Scientist: The target is a TNase-like domain-containing protein from Alphaproteobacteria: MADAALPRRGVNLCTGAAATDCVIDGDTIRWAGQIIRLQDIDAPEIRDFKCPAEQALGNRATERLRELMGSPIIELTRIGSRDEDRYGRKLRVVSDGRHSLGAILVAEGLARPWDGARRSWCG

The starting design is an 86-residue minibinder: SYEEILAKFSPERQKARKKFLKTGRKKIKSKSFKKMSPALQLSYVEAAKVAIIENKELAAKVLGKGNAEKVLKEFEKLEKALKKKQ

Here is the predicted structure of the unmutated complex.
């Protein structure tokens, strides 16, 4: 019988520095031991937020990314010439084989397209 | 959960969805968009298309019913042009 993988219900939040295959927040994951920044978006902060509304929206974005990462297909693509940001995080677009997961978050009002600058989520 | 349902309809989330729909045509003509890599431009256009296709009632309200279709076609044309540059 062919082994058909069932859809995952989502991946866990990262717990501790050694965790992998988990979500840190709405635009950051750990995958195969690497910290991956979703290069195409900016999501509200869940720890270093500037207002309660930012935290609430960031928690929603984080939860939605956990659900989306449950896809049976997850592809990471490097775009442009930069492999890492100045913090050593890998810069990738993460997709389910059909859509960038970042693009889905933007369409759902949970993130913004990255265009070089962060904008306030407050007021 | 109940909190998750309420967050789905929060004023902040609704404001972000409406703003993204409302500003997309202007954004793709902007200097900042033109400086983005083709891959980031494609990511933007994909998100803009998903926002219209998956939220037809909101898109019609924000953009105007007939105009939402015109805007979608504009994004599709740009997507096609960007893919030729790959």
């Amino acid at each position: 019988m062919a082994d058909a993988a069932l859809p995952r219900r989502g991946v866990n939040l990262c717990t501790g520095a050694a965790a992998t295959d988990c979500v840190i927040d709405g635009d950051t994951i750990r995958w195969a031991g690497q910290i991956i920044r979703l290069q195409d978006i900016d999501a509200p902060e869940i720890r270093d937020f500037k207002c309660p509304a930012e935290q609430a929206l960031g928690n929603r974005a984080t939860e939605r990314l956990r659900e989306l990462m449950g896809s049976p297909i997850i592809e990471l693509t490097r775009i442009g010439s930069r492999d890492e940001d100045r913090y050593g995080r890998k810069l990738r677009v993460v997709s389910d084989g059909r859509h960038s997961l970042g693009a889905i978050l933007v369409a759902e009002g949970l993130a913004r397209p990255w265009d070089g600058a962060r904008r306030s989520w407050c007021g | 959960s109940y909190e998750e349902i309420l967050a789905k309809f929060s004023p902040e989330r609704q404001k972000a969805r409406k703003k993204f729909l409302k500003t997309g045509r202007k954004k793709i003509k902007s200097k900042s968009f033109k400086k983005m890599s083709p891959a980031l431009q494609l990511s933007y256009v994909e998100a803009a298309k998903v926002a219209i296709i998956e939220n037809k009632e909101l898109a019609a309200k924000v953009l105007g019913k007939g105009n939402a279709e015109k805007v979608l076609k504009e994004f599709e044309k740009l997507e096609k042009a960007l893919k030729k540059k790959q």

Where do they meet?

Colleague: Binder helices 2 and 4 lie against target Ala103, Val106, Ala107 and Glu108, on a helix, and nearby loop residues, including target Asp40, Ile79, Pro113 and Asp115. All structures and binding outcomes here are computer predictions, not measurements.

Scientist: How does the candidate with the binder swaps Glu12Val/Ser32Arg fare?

Colleague: It ranks better and becomes the working design. In helix 3, Arg32 packs against target Asp115 and hydrogen-bonds to its backbone, where serine hardly reached. In helix 2, Val12 adds glancing contacts with target Leu57 and Trp121. Either swap could be responsible.

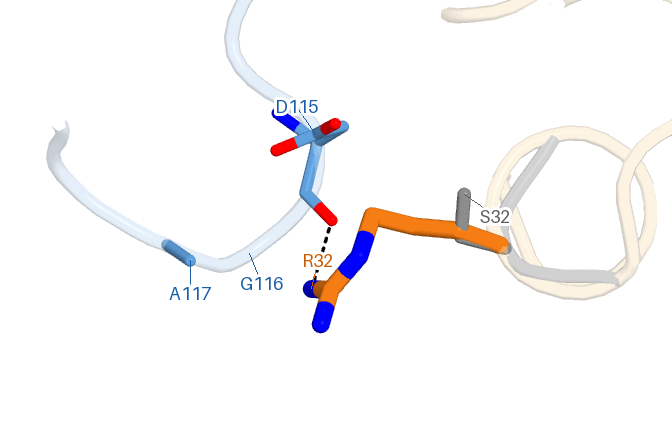
Ser32Arg, with the old side chain gray, the new one orange, and target Asp115, Gly116 and Ala117 blue. The close-ups each come from a single predicted structure, whose polar contacts are dashed; the text follows the consensus of the predictions, so the two can differ.

Scientist: What about Arg13Lys/Lys27Arg in helix 2?

Colleague: That ranks far worse. Both swaps preserve charge, and Arg27 keeps the salt bridge to target Asp115. Lys13, however, loses arginine's salt bridge and backbone hydrogen bond to target Glu108. Arginine's longer reach may matter, though the swaps aren't separated.

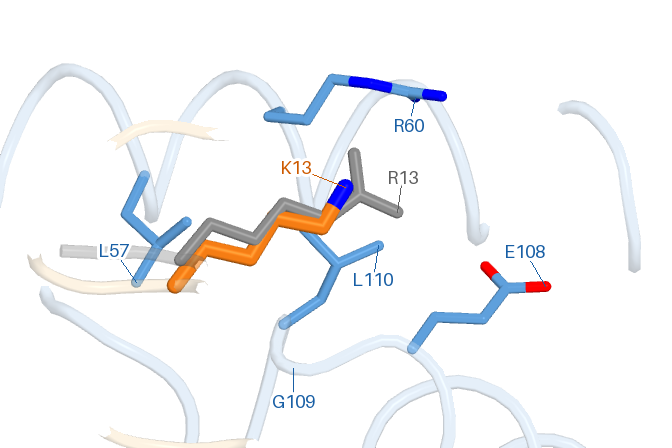
Arg13Lys beside target Leu57, Glu108 and Leu110.

Scientist: And Arg13Tyr/Glu46Ser/Ala47Phe?

Colleague: It is expected to hurt greatly, and no reliable bound arrangement emerges. Arg13 and Glu46 were hydrogen-bonding to the target, while Ala47 in helix 4 sat against target Ala103 and Val106. Lost bonds or crowding by phenylalanine are both plausible.

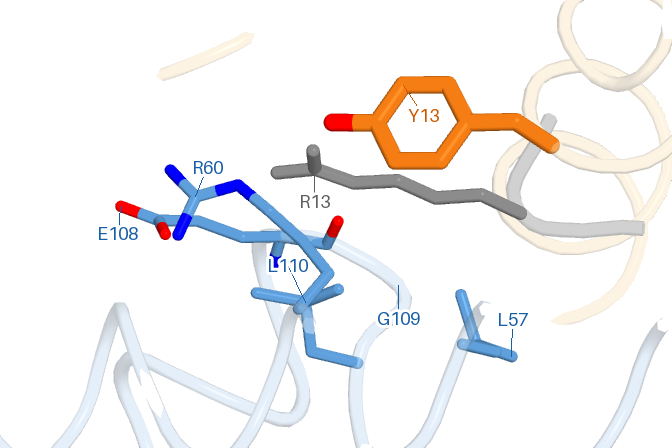
Arg13Tyr overlaid on the earlier pose, near target Leu57, Arg60 and Glu108.

Scientist: What does Arg32Lys do?

Colleague: It ranks better and is carried forward. Lysine trades the backbone hydrogen bond for a salt bridge with target Asp115, which may outweigh sitting near the positive target Arg119. Binder Ser37 also gains a hydrogen bond to the backbone of target Ile79.

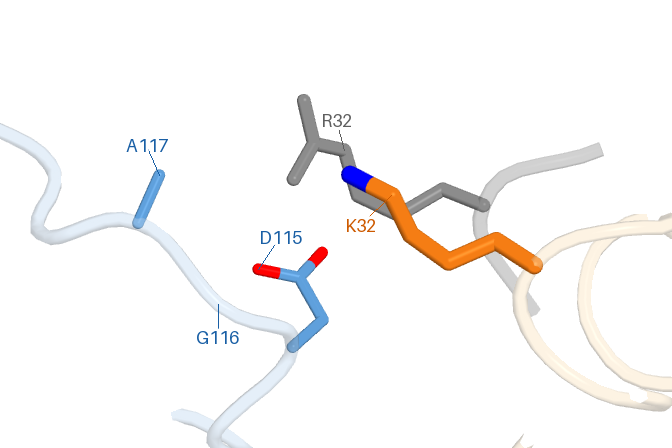
Arg32Lys next to target Asp115, Gly116 and Ala117.

Scientist: Suppose Val12Glu restores the starting residue.

Colleague: That ranks worse, so valine stays. Val12 rests against target Trp121 in the working design, whereas glutamate finds no lasting partner, and the Ser37 bond disappears. A nonpolar side chain seems to suit this spot.

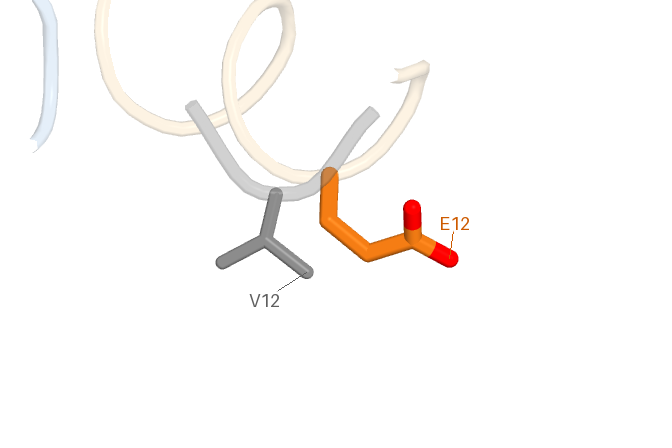
Val12Glu, with the old binder overlaid on the new pose and no target residue close enough to draw.

Scientist: How about Ala7Lys/Leu40Arg/Glu46Gly?

Colleague: Together they rank far worse. The binder shifts, and position 40 in helix 4 leaves target Asp40 and Ile79 for target Trp114 and Asp115. Gly46 loses glutamate's bond to the backbone of target Ser100 and may loosen the helix. Lys7 in helix 1 holds nothing steadily, and even the unchanged Arg13 loses its backbone bond to target Glu108.

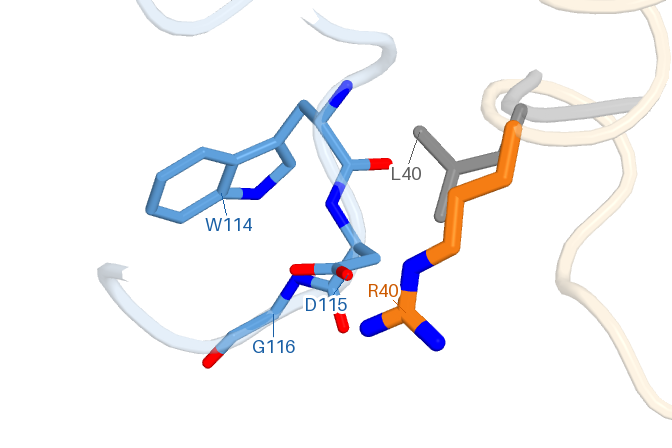
Leu40Arg near target Trp114 and Asp115, with the old binder overlaid on the new pose.

Scientist: What happens with Lys27Phe/Ala51Val?

Colleague: This candidate ranks far worse and cannot be placed with confidence. Phenylalanine cannot form Lys27's salt bridge to target Asp115, and valine adds bulk where Ala51, in helix 4, met target Ala107.

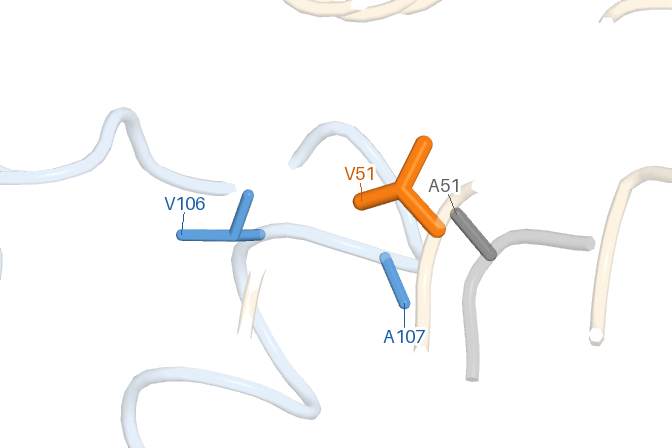
Ala51Val beside target Val106 and Ala107.

Scientist: And Ala51Val alone?

Colleague: It too is expected to hurt badly, again with no dependable pose. In this working design, a branched side chain may fit poorly against target Ala107.

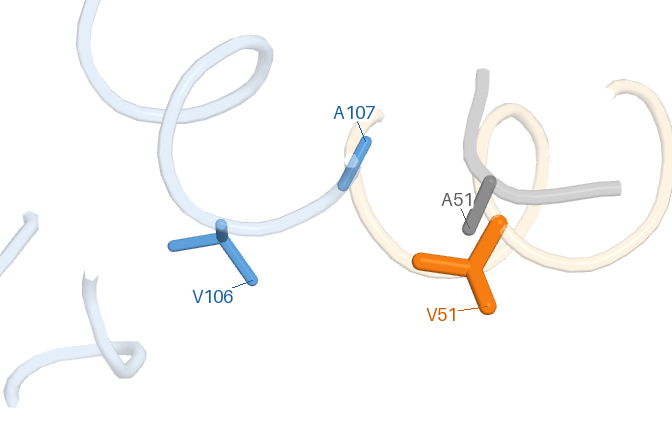
The single swap Ala51Val, facing target Val106 and Ala107.

Scientist: Where does Tyr44Val/Lys49His/Ala51Ile land?

Colleague: It ranks far worse, with its placement uncertain. These helix 4 swaps remove the ring lying against target Pro113 and enlarge the residue facing target Ala107. Lys49 had no stable contact, but no swap can be singled out.

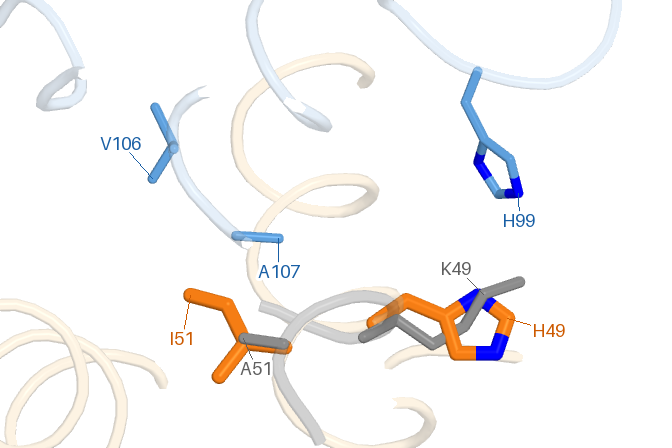
Ala51Ile and Lys49His with target His99, Val106 and Ala107.

Scientist: What of Ser43Val/Lys49Tyr/Glu57Lys?

Colleague: The set is expected to hurt severely and gives no trustworthy complex. Valine lacks the hydroxyl with which Ser43 hydrogen-bonded to target Asp40. That is a possible cause, since neither binder Lys49 nor Glu57 engaged the target consistently.

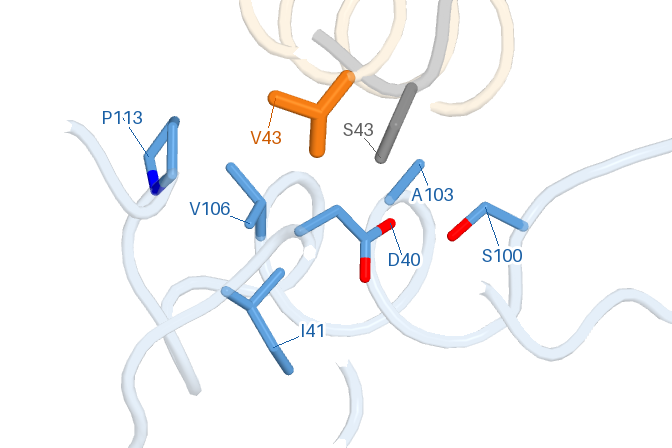
Ser43Val among target Asp40, Ser100 and Ala103.

Scientist: How does Ala39Trp/Val50Tyr/Asn55Tyr compare?

Colleague: It ranks far worse. Trp39 and Tyr50 extend their packing to target Gly80 and Ile104, respectively. In a loop, Tyr55 lies against target Glu108 but gives up asparagine's bond to the backbone of target Ala107, and the Ser37 bond goes too. The contacts don't readily explain so large a drop.

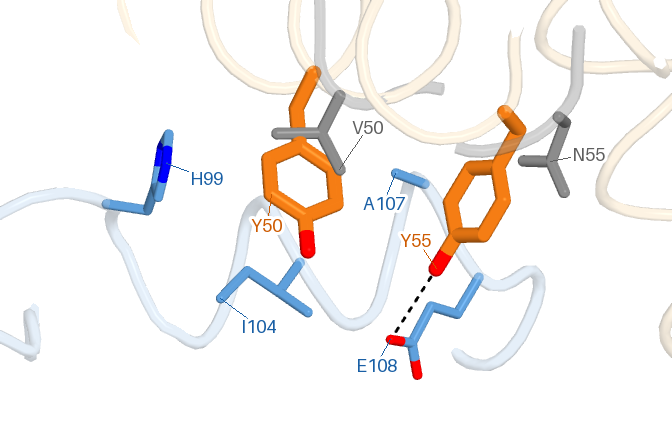
Val50Tyr and Asn55Tyr against target His99, Ile104, Ala107 and Glu108.

Scientist: And Arg17Ile/Ala51Arg?

Colleague: That pair ranks far worse, without a credible docking. Arg17 in helix 2 lay along target Glu108 and Gly109, where isoleucine offers no complementary charge. A long, charged Arg51 may also be hard to accommodate against target Ala107.

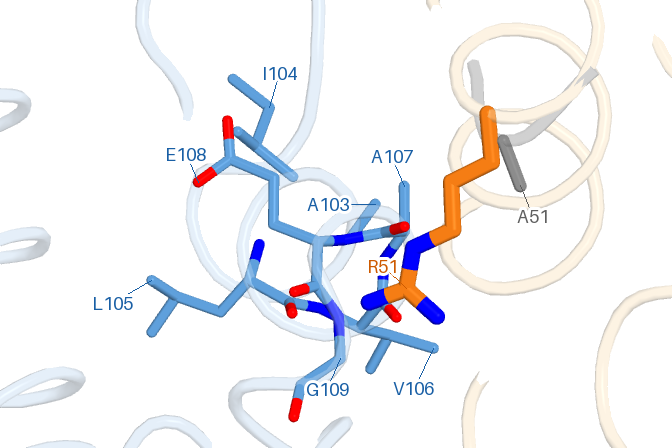
Ala51Arg overlaid on the earlier pose, beside target Ala103 through Gly109.

Scientist: What does Arg13Val do by itself?

Colleague: It is expected to hurt. Valine only grazes target Leu57, Gly109 and Leu110, where arginine packed, and the backbone bond to target Glu108 is gone. This suggests the position needs both length and a hydrogen-bond donor.

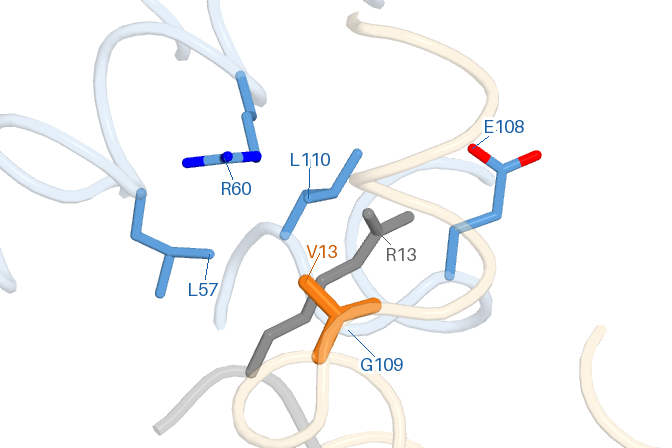
Arg13Val near target Leu57, Glu108, Gly109 and Leu110.

Scientist: How about Lys27Phe/Lys32Arg/Ala51Val?

Colleague: This ranks better and becomes the working design. The binder shifts, giving up the salt bridges to target Asp115. Phe27 settles against target Pro113, while Arg32 hydrogen-bonds to the backbones of target Gln39 and Trp114 and packs against that tryptophan. Val51 still meets target Ala107, and Leu40 now reaches target Val93.

Only Lys32Arg distinguishes this from Lys27Phe/Ala51Val, which ranks far worse. Arginine may anchor a pose that accommodates the nonpolar pair, even though lysine is preferred without them.

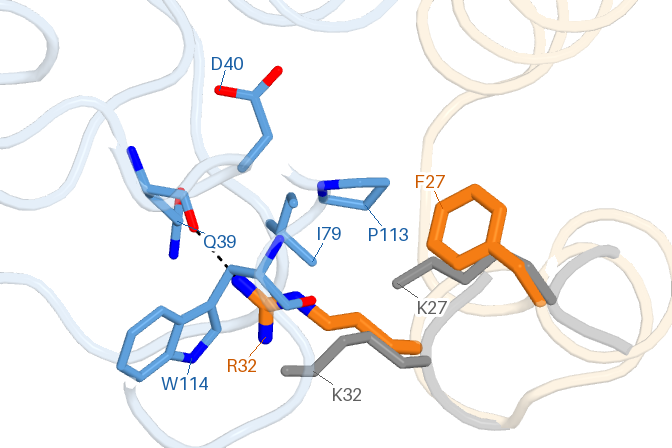
Lys32Arg and Lys27Phe near target Gln39, Pro113 and Trp114, with the old binder overlaid on the new pose.

Scientist: From there, what about Arg17Ile/Leu40Phe/Lys83Ala?

Colleague: It ranks far worse. Ile17 loses arginine's hydrogen bonds to the backbones of target Ala107 and Glu108. The pose moves, with Phe40 meeting target Asp40, Ala103 and Val106 instead of Ile79 and Val93. Either change could matter, while binder position 83 stays off the interface.

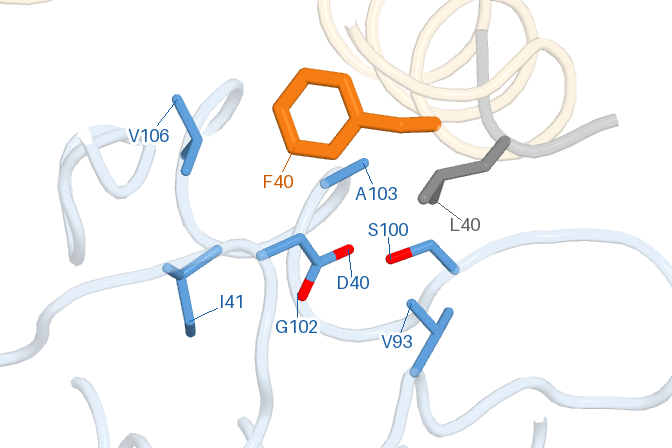
Leu40Phe among target Asp40, Val93, Ala103 and Val106.

Scientist: And Arg13Ala/Lys15His/Arg17Tyr?

Colleague: Those swaps are expected to hurt greatly, and the binding pose is unresolved. Lys15 only brushed target Gly123, so removing the arginines that held the backbone around target Glu108 seems the likelier cause.

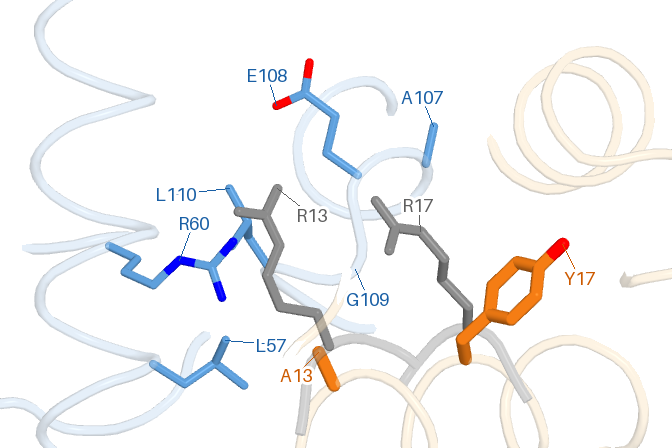
Arg13Ala and Arg17Tyr beside target Leu57, Ala107 and Glu108.

Scientist: How does Arg13Gln/Tyr44His fare?

Colleague: It ranks far worse. Gln13 keeps the backbone bond to target Glu108 but no longer packs against target Leu57. Tyr44 was hydrogen-bonding to both the side chain and backbone of target Asp40. In a shifted pose, His44 turns to target Trp114 instead, and Phe27 leaves target Pro113. The shorter side chains may be unable to maintain the earlier fit.

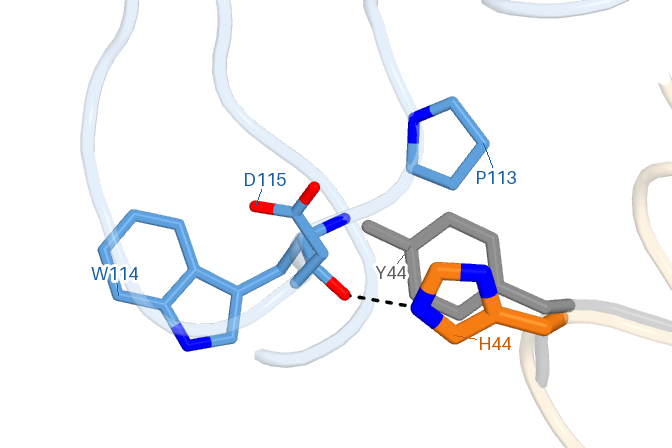
Tyr44His near target Pro113, Trp114 and Asp115, with the old binder overlaid on the new pose.

Scientist: Which design ranks best overall?

Colleague: The one differing from the start by Glu12Val/Lys27Phe/Ser32Arg/Ala51Val. It ranks far better than the start, with a confidently predicted interface: SYEEILAKFSPVRQKARKKFLKTGRKFIKSKRFKKMSPALQLSYVEAAKVVIIENKELAAKVLGKGNAEKVLKEFEKLEKALKKKQ

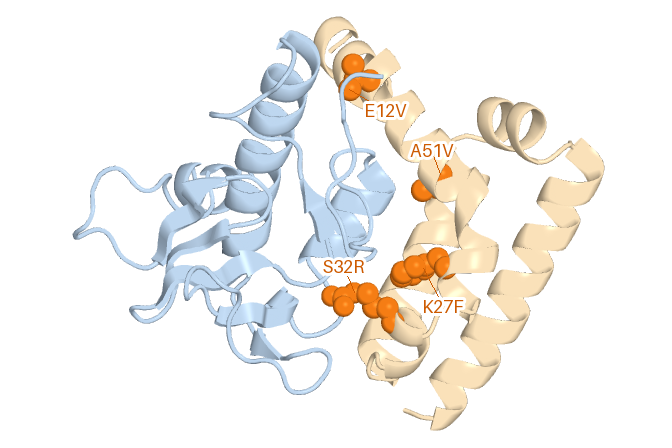
The final complex, with the target pale blue, the binder pale orange and side chains that differ from the start as orange spheres.

Scientist: So what does this target want from a binder?

Colleague: The predictions favor hydrogen bonds to its backbone, flanked by nonpolar packing. On binder helix 2, that means Arg13 and Arg17 reaching the backbone around target Glu108, valine over glutamate at 12, and Phe20 and Phe27 against target Pro113. On helix 4, the favored design has Leu40 against target Ile79 and Val93, Tyr44 bonding to target Asp40, polar Ser43 and Glu46 at target Ser100 and His99, and compact Ala47 and Val51 facing target Ala107. Many of these positions change only in groups or not at all, so their individual needs are less certain.

The predictions disfavor shortening Arg13, and combinations that replace Arg17, Leu40 or Tyr44 or put large residues on the contact face of helix 4. They favor Phe27 and Val51 only alongside Arg32, so those positions are best judged together.